Student: The target is a nucleotidyltransferase domain protein from Synergistales, possibly just one domain of it. Its sequence is: MLTREIVETAHPLKIVLFGKADKGRWANDVDLLVVVPEEVPLRQTAFMLRERMRRTAVPFKLIITTPNDLEEPKRPLGLIYRHIIESGRVIYAA

The starting design, an 81-residue minibinder, is: MSEEEALEAIEAELEEALEALAGGEADLIIHFDYPGPDGRRRIFVNIAPDGEAEVEAEDPEVAERLRDFIRRVWRRLRAAR

The predicted pose of the binder on its target:
């Protein structure tokens, strides 16, 4: 299961499923927001996740971020994250 | 769908993702799957918060095309400030 692979690799605080497969670009995409603790080495974790995810047959998009990045409303990105959290489905919480 | 049409769709999705993530601290990992001349082909993209990108594709010309595209979009997003 893709969720289990992510949890074992990144030890996230939360994973949120977002987006709709009916958008028509790359139908049936899996879009996940992966929230990791602030102290996690993001670059190393992202490389490890990339390596684990190479085996998947399903197209996907992973956004890997931290709570501080999510909660910075002064950036346009913060509003997009808020929408993802409000509209998405939490499929894992530590 | 032709390979060119698929690559254009991939570029559109990358542009949308870069616009959504510009200015933040997120890493982006994307797996694309598309019809190529010899069957299905895969592309893996890893984009760091500073805009540096790693692209893996079976066709090195596709990889270079997408790296160049990401750099152009990122440069544009920084300039739009």
């Amino acid at each position: 299961m893709l969720t289990r692979e992510i949890v074992e690799t990144a030890h996230p605080l939360k994973i949120v499923l977002f987006g709709k497969a009916d958008k028509g670009r790359w139908a049936n995409d899996v879009d996940l927001l992966v929230v990791v603790p602030e102290e996690v080495p993001l670059r190393q974790t992202a490389f490890m996740l990339r390596e684990r995810m190479r085996r998947t047959a399903v197209p996907f998009k992973l956004i890997i971020t931290t709570p501080n990045d999510l909660e910075e409303p002064k950036r346009p990105l913060g509003l997009i994250y808020r929408h993802i959290i409000e509209s998405g489905r939490v499929i894992y919480a530590a | 769908m032709s390979e060119e049409e698929a690559l254009e769709a991939i570029e559109a999705e990358l542009e949308e993702a870069l616009e959504a993530l510009a200015g933040g601290e997120a890493d982006l990992i994307i797996h694309f799957d598309y019809p190529g001349p010899d069957g299905r082909r895969r592309i893996f993209v890893n984009i760091a918060p500073d805009g540096e990108a790693e692209v893996e594709a079976e066709d090195p010309e596709v990889a270079e095309r997408l790296r160049d595209f990401i750099r152009r979009v990122w440069r544009r997003l920084r300039a739009a400030r």

Where does it sit?

Tutor: The binder's first strand pairs with target strand F60 to I64, beside the helix carrying A46, R50 and R54. Structures here are modelled and binding effects computed, so every outcome is a prediction. The parent is the best design so far.

Student: The first candidate combines L21I and E25R. Binder helix residue L21 packs on target L77 and Y81, while loop residue E25 rests against target D69 with a backbone hydrogen bond. Does the pair improve or spoil binding?

Tutor: It is predicted to improve it, giving a new parent. I21 packs on target I63, and R25 keeps the backbone bond. Removing a negative charge near D69 may help, but neither edit is isolated.

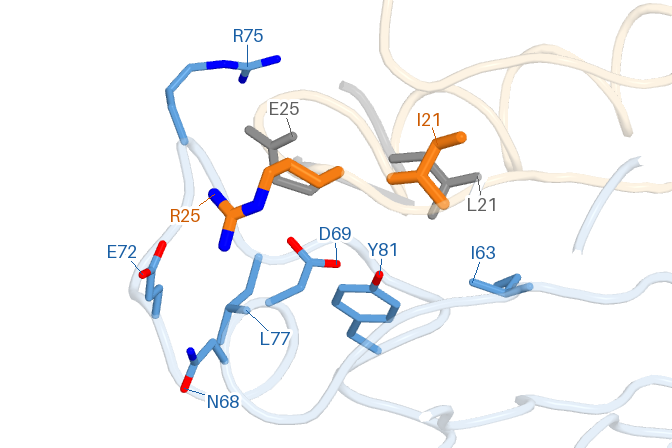
L21I and E25R near target I63, D69, L77 and Y81, with old side chains gray, new ones orange and target residues blue. The close-ups each come from a single predicted structure, whose polar contacts are dashed; the text goes by what most predictions agree on, which may be fewer bonds.

Student: Binder helix residue E13 forms a salt bridge with target K61, and strand residue L28 grazes target L62 and I63. True or false: E13R with L28A would outperform the parent.

Tutor: False, it is expected to do far worse, with no reliable docked position. Arginine might repel K61, and alanine might leave a cavity. The parent stays.

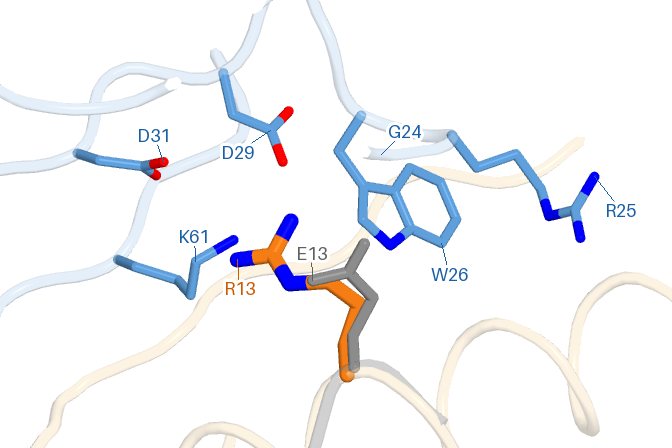
E13R laid onto the earlier design's pose, near target D29, D31 and K61.

Student: On the first strand, binder H31 packs on target A57, P59 and F60 and hydrogen-bonds to the backbones of T56, V58 and F60. Could H31N weaken the interaction?

Tutor: Unlikely; it should strengthen it, and this becomes the parent. N31 keeps those bonds and the F60 packing. A smaller polar side chain may fit this backbone-lined spot more easily.

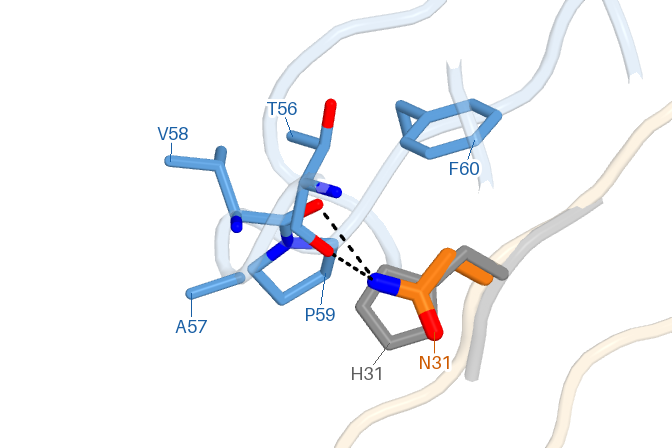
H31N beside target T56 to F60.

Student: Binder N46, on the second strand, lies against target R50. Evaluate the effect of N46L on affinity.

Tutor: Predicted affinity decreases, so the parent stays. Leucine adds packing on target F47, while binder N31 loses its bond to target T56. The contacts offer no firm explanation.

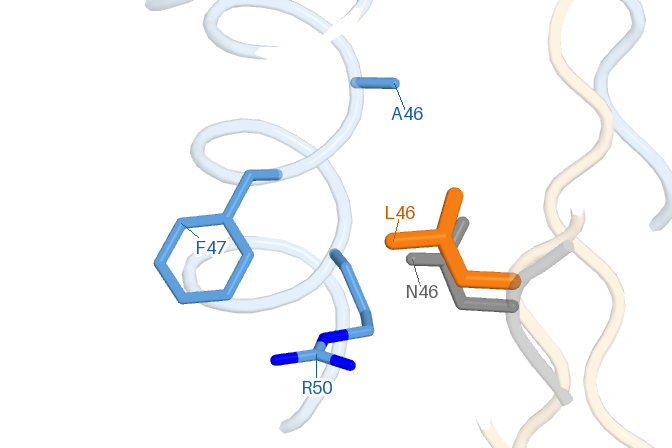
N46L beside target A46, F47 and R50.

Student: Binder helix residue E19 has no lasting contact with the target. Does E19D impair binding?

Tutor: Yes, modelled binding is impaired, and the edit is dropped. D19 only brushes target G78. Aspartate favors helices less than glutamate does, which may be the cost.

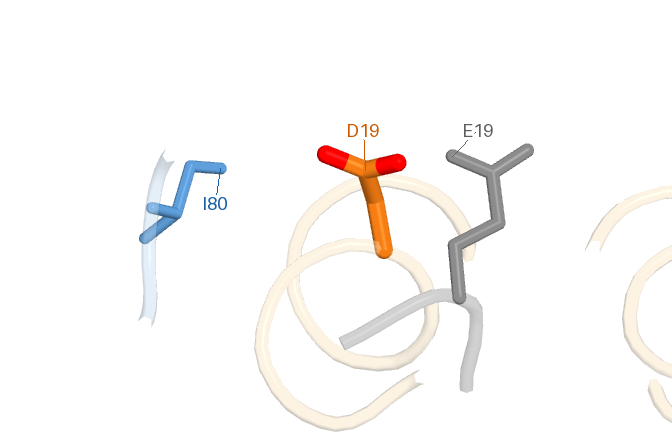
E19D near target I80.

Student: Binder E13 bridges to target K61, hydrogen-bonds to N28 and sits near the like-charged D31. Binder strand residue F32 also packs on N28. Do E13L and F32Y help or hurt?

Tutor: They are predicted to hurt badly and are discarded. L13 packs on target W26, which Y32 scarcely reaches. Losing E13's polar bonds may matter, though the added tyrosine hydroxyl could too.

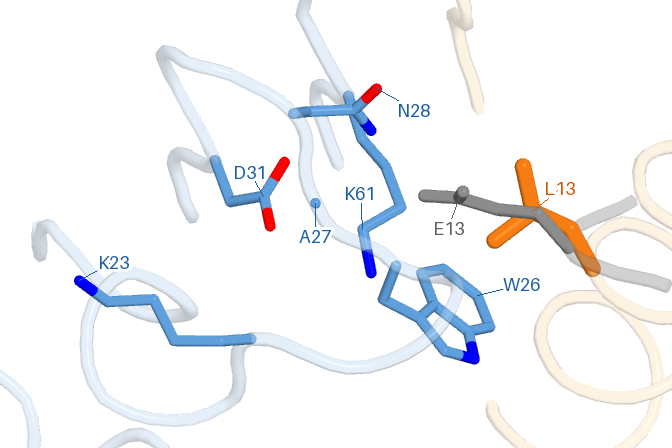
E13L near target W26, N28, D31 and K61.

Student: Binder I30, on the first strand, packs on target K61. True or false: I30F would beat the parent.

Tutor: False, the two are expected to tie, so I30 stays. F30 also packs on K61, suggesting that either hydrophobic shape can lie along the lysine's carbon chain.

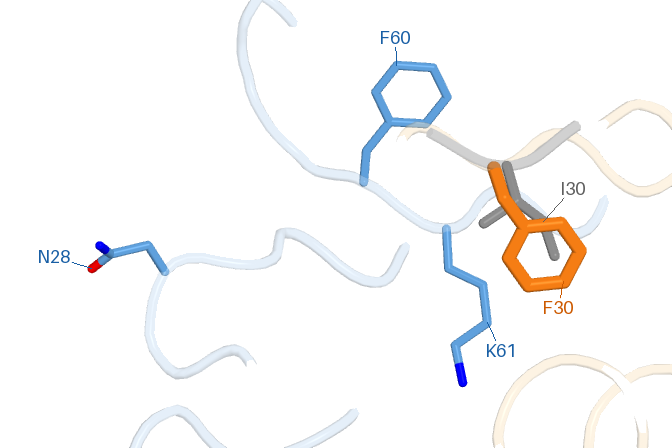
I30F near target N28, F60 and K61.

Student: Binder E13 still engages target N28 and K61, and F44, on the second strand, packs on target R50 and R54. Could E13M with F44H weaken the interaction?

Tutor: Yes, it likely does, and the parent stands. M13 makes only glancing contact with target W26 and N28, as does H44 with R50, R54 and F60. Lost bonds or looser packing could each be responsible.

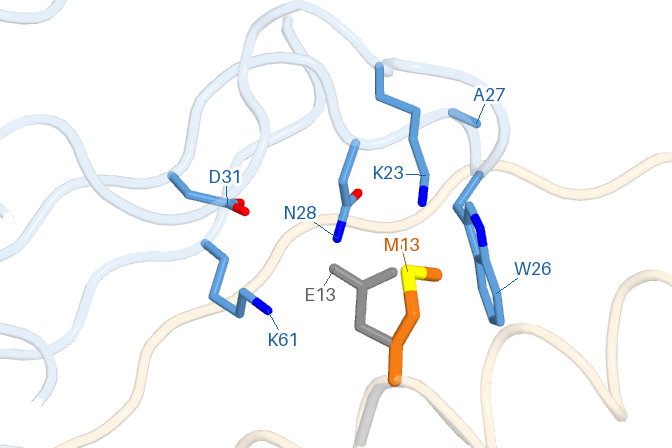
E13M near target W26, N28 and K61.

Student: Binder loop residue G24 skims target D69 and R75, while N31 bonds to the backbones of target T56, V58 and F60. How do G24R and N31F affect affinity?

Tutor: Computed affinity falls, and neither is kept. R24 gains a salt bridge to target D69. F31 packs on T56, V58, P59 and F60 but loses the bonds to the first two. That loss, or glycine's lost flexibility, may outweigh the gains.

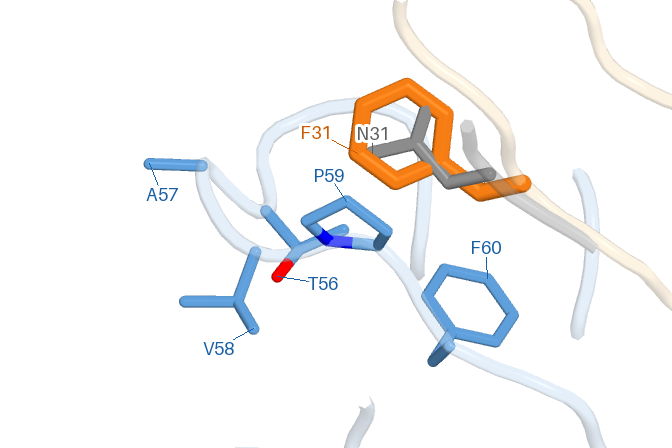
N31F beside target T56 to F60.

Student: Binder P35, late in the first strand, makes no persistent target contact. Does P35G impair binding?

Tutor: Yes, severely in the prediction, so proline stays. Glycine makes no lasting contact either. Proline's rigidity perhaps holds the binding strand in shape.

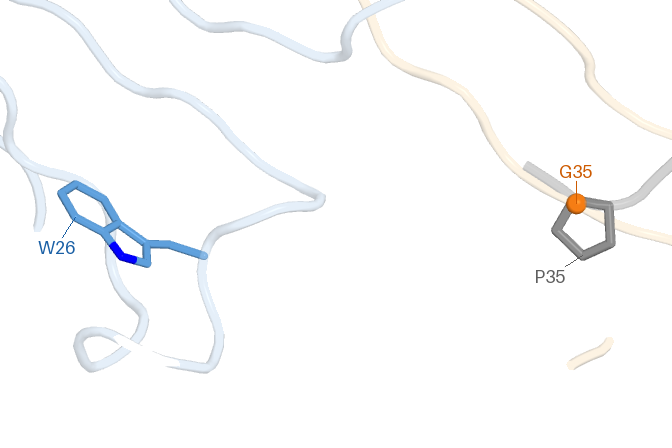
P35G with target W26.

Student: On the first strand, binder D27 bridges to target R43, packs on A46 and I64, and pairs with I64's backbone. Does D27M improve or spoil binding?

Tutor: It is predicted to improve it and joins the parent. M27 keeps the backbone pairing and packs on target L42 and A46. This nonpolar patch probably suits methionine enough to repay the lost salt bridge.

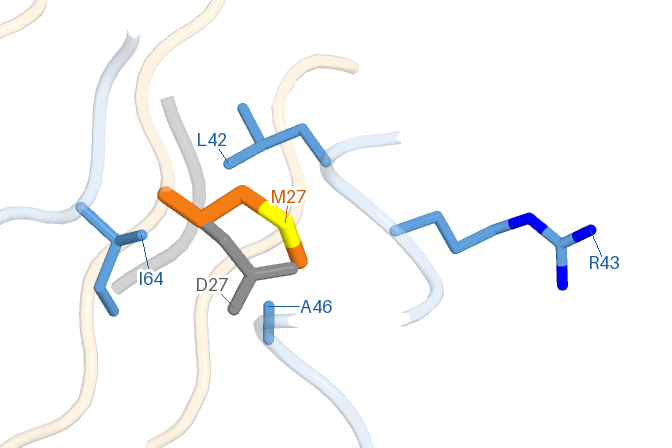
D27M among target L42, R43, A46 and I64.

Student: Binder D33, on the same strand, rests on target P59, and N46 on target R50. True or false: D33I with N46L would outperform the parent.

Tutor: True, it is expected to, and both carry forward. I33 packs on P59, and L46 on target F47 and R50. Isoleucine plausibly suits proline's nonpolar ring. N46L alone fared worse in an earlier parent, which points toward D33I, but that edit is never tried alone.

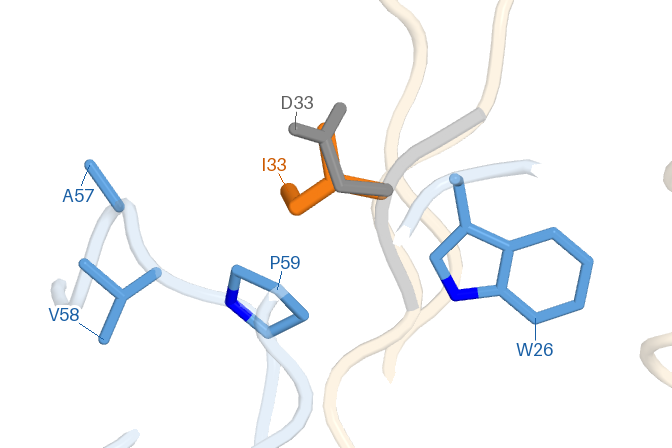
D33I near target A57, V58 and P59.

Student: Binder F44 now packs on target R50, M53 and R54. Could F44M weaken the interaction?

Tutor: Unlikely; it should stay similar, and F44 remains. M44 packs on R50, R54 and F60, so an aromatic ring seems optional.

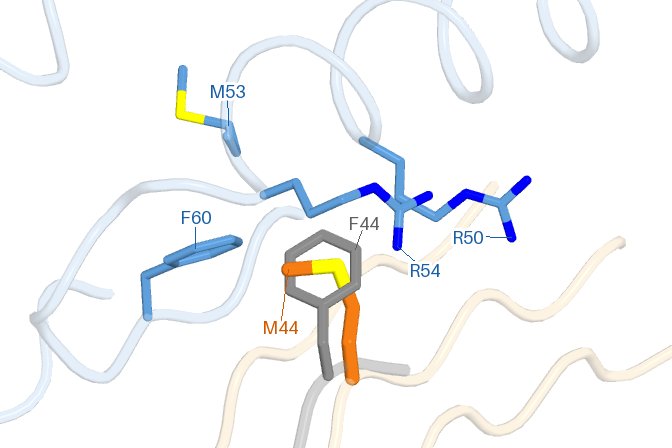
F44M near target R50, M53, R54 and F60.

Student: Binder I29, on the first strand, nestles among target A46, L49, R50, F60, L62 and I64. Evaluate I29V.

Tutor: There is no discernible effect on predicted affinity, so I29 stays. V29 keeps A46, R50 and L62, including backbone pairing with L62. Binder F44 and L46 gain contacts nearby, perhaps compensating.

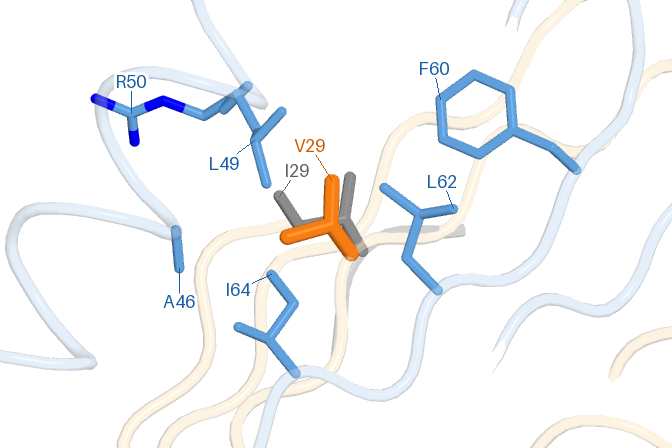
I29V among target A46, L49, R50, F60, L62 and I64.

Student: Binder E56, on the third strand, forms a salt bridge with target R54. Does E56W impair binding?

Tutor: No, modelled binding is left intact, and the parent is unchanged. W56 packs on target R50, which may offset the lost bridge.

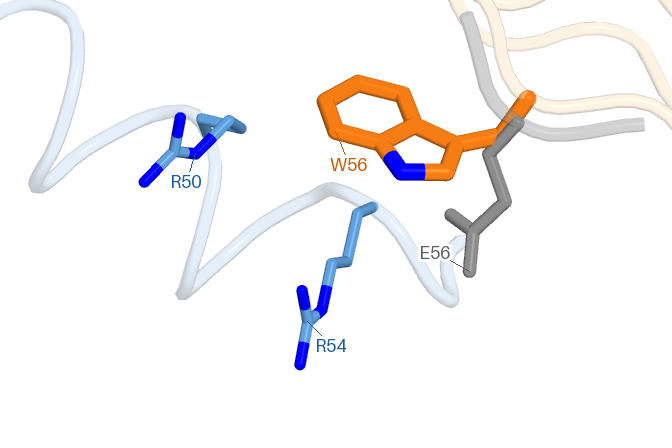
E56W near target R50 and R54.

Student: Binder helix residue A9 lightly touches target R25 and W26. Does A9R help or hurt?

Tutor: Neither, in the prediction, so A9 stays. R9 packs on W26, but that contact apparently adds little.

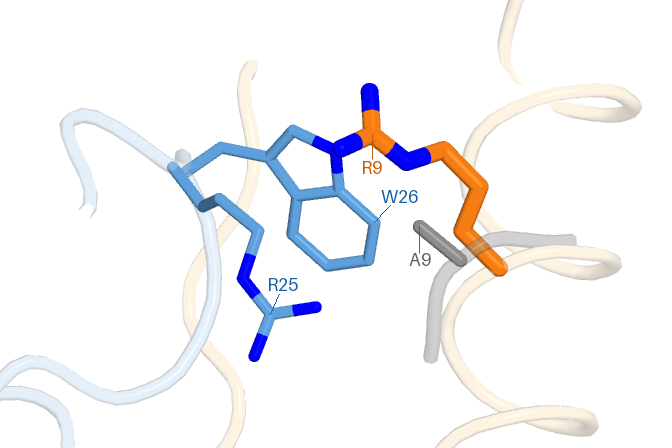
A9R near target R25 and W26.

Student: Which design is best overall?

Tutor: The one carrying L21I, E25R, D27M, H31N, D33I and N46L. It is predicted to bind far better than the start, with a confidently modelled interface. Its sequence is: MSEEEALEAIEAELEEALEAIAGGRAMLIINFIYPGPDGRRRIFVLIAPDGEAEVEAEDPEVAERLRDFIRRVWRRLRAAR

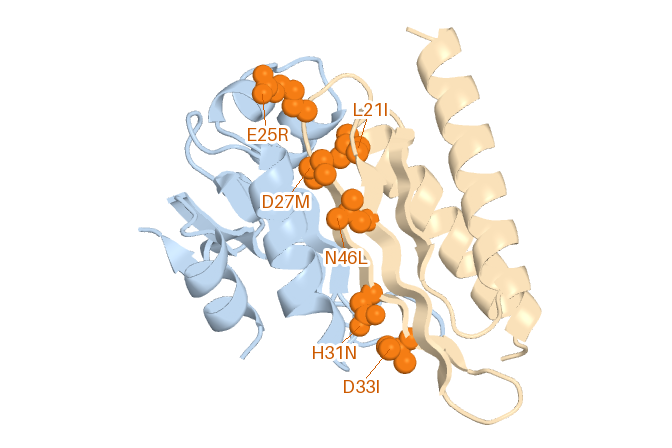
The whole final complex, with the target pale blue, the binder pale orange and side chains that differ from the start as orange spheres.

Student: What does this target want from a binder?

Tutor: The predictions favor a strand whose binder positions 27, 29 and 31 pair with the backbones of target I64, L62 and F60. They favor methionine at 27 against target L42 and A46, isoleucine or valine at 29, and a small polar asparagine at 31 for the backbones of target T56 and V58. Hydrophobic side chains suit 30 and 44, and probably 33, over target P59. Binder I21 and R25 are supported only as a pair, and L46 only alongside I33.

The predictions disfavor glycine at binder 35 and aspartate at 19, although both positions barely meet the target. Every candidate replacing binder E13 also fares worse, though always with a second edit, so keeping it is the cautious choice. Extra contacts alone do not reliably improve predicted binding.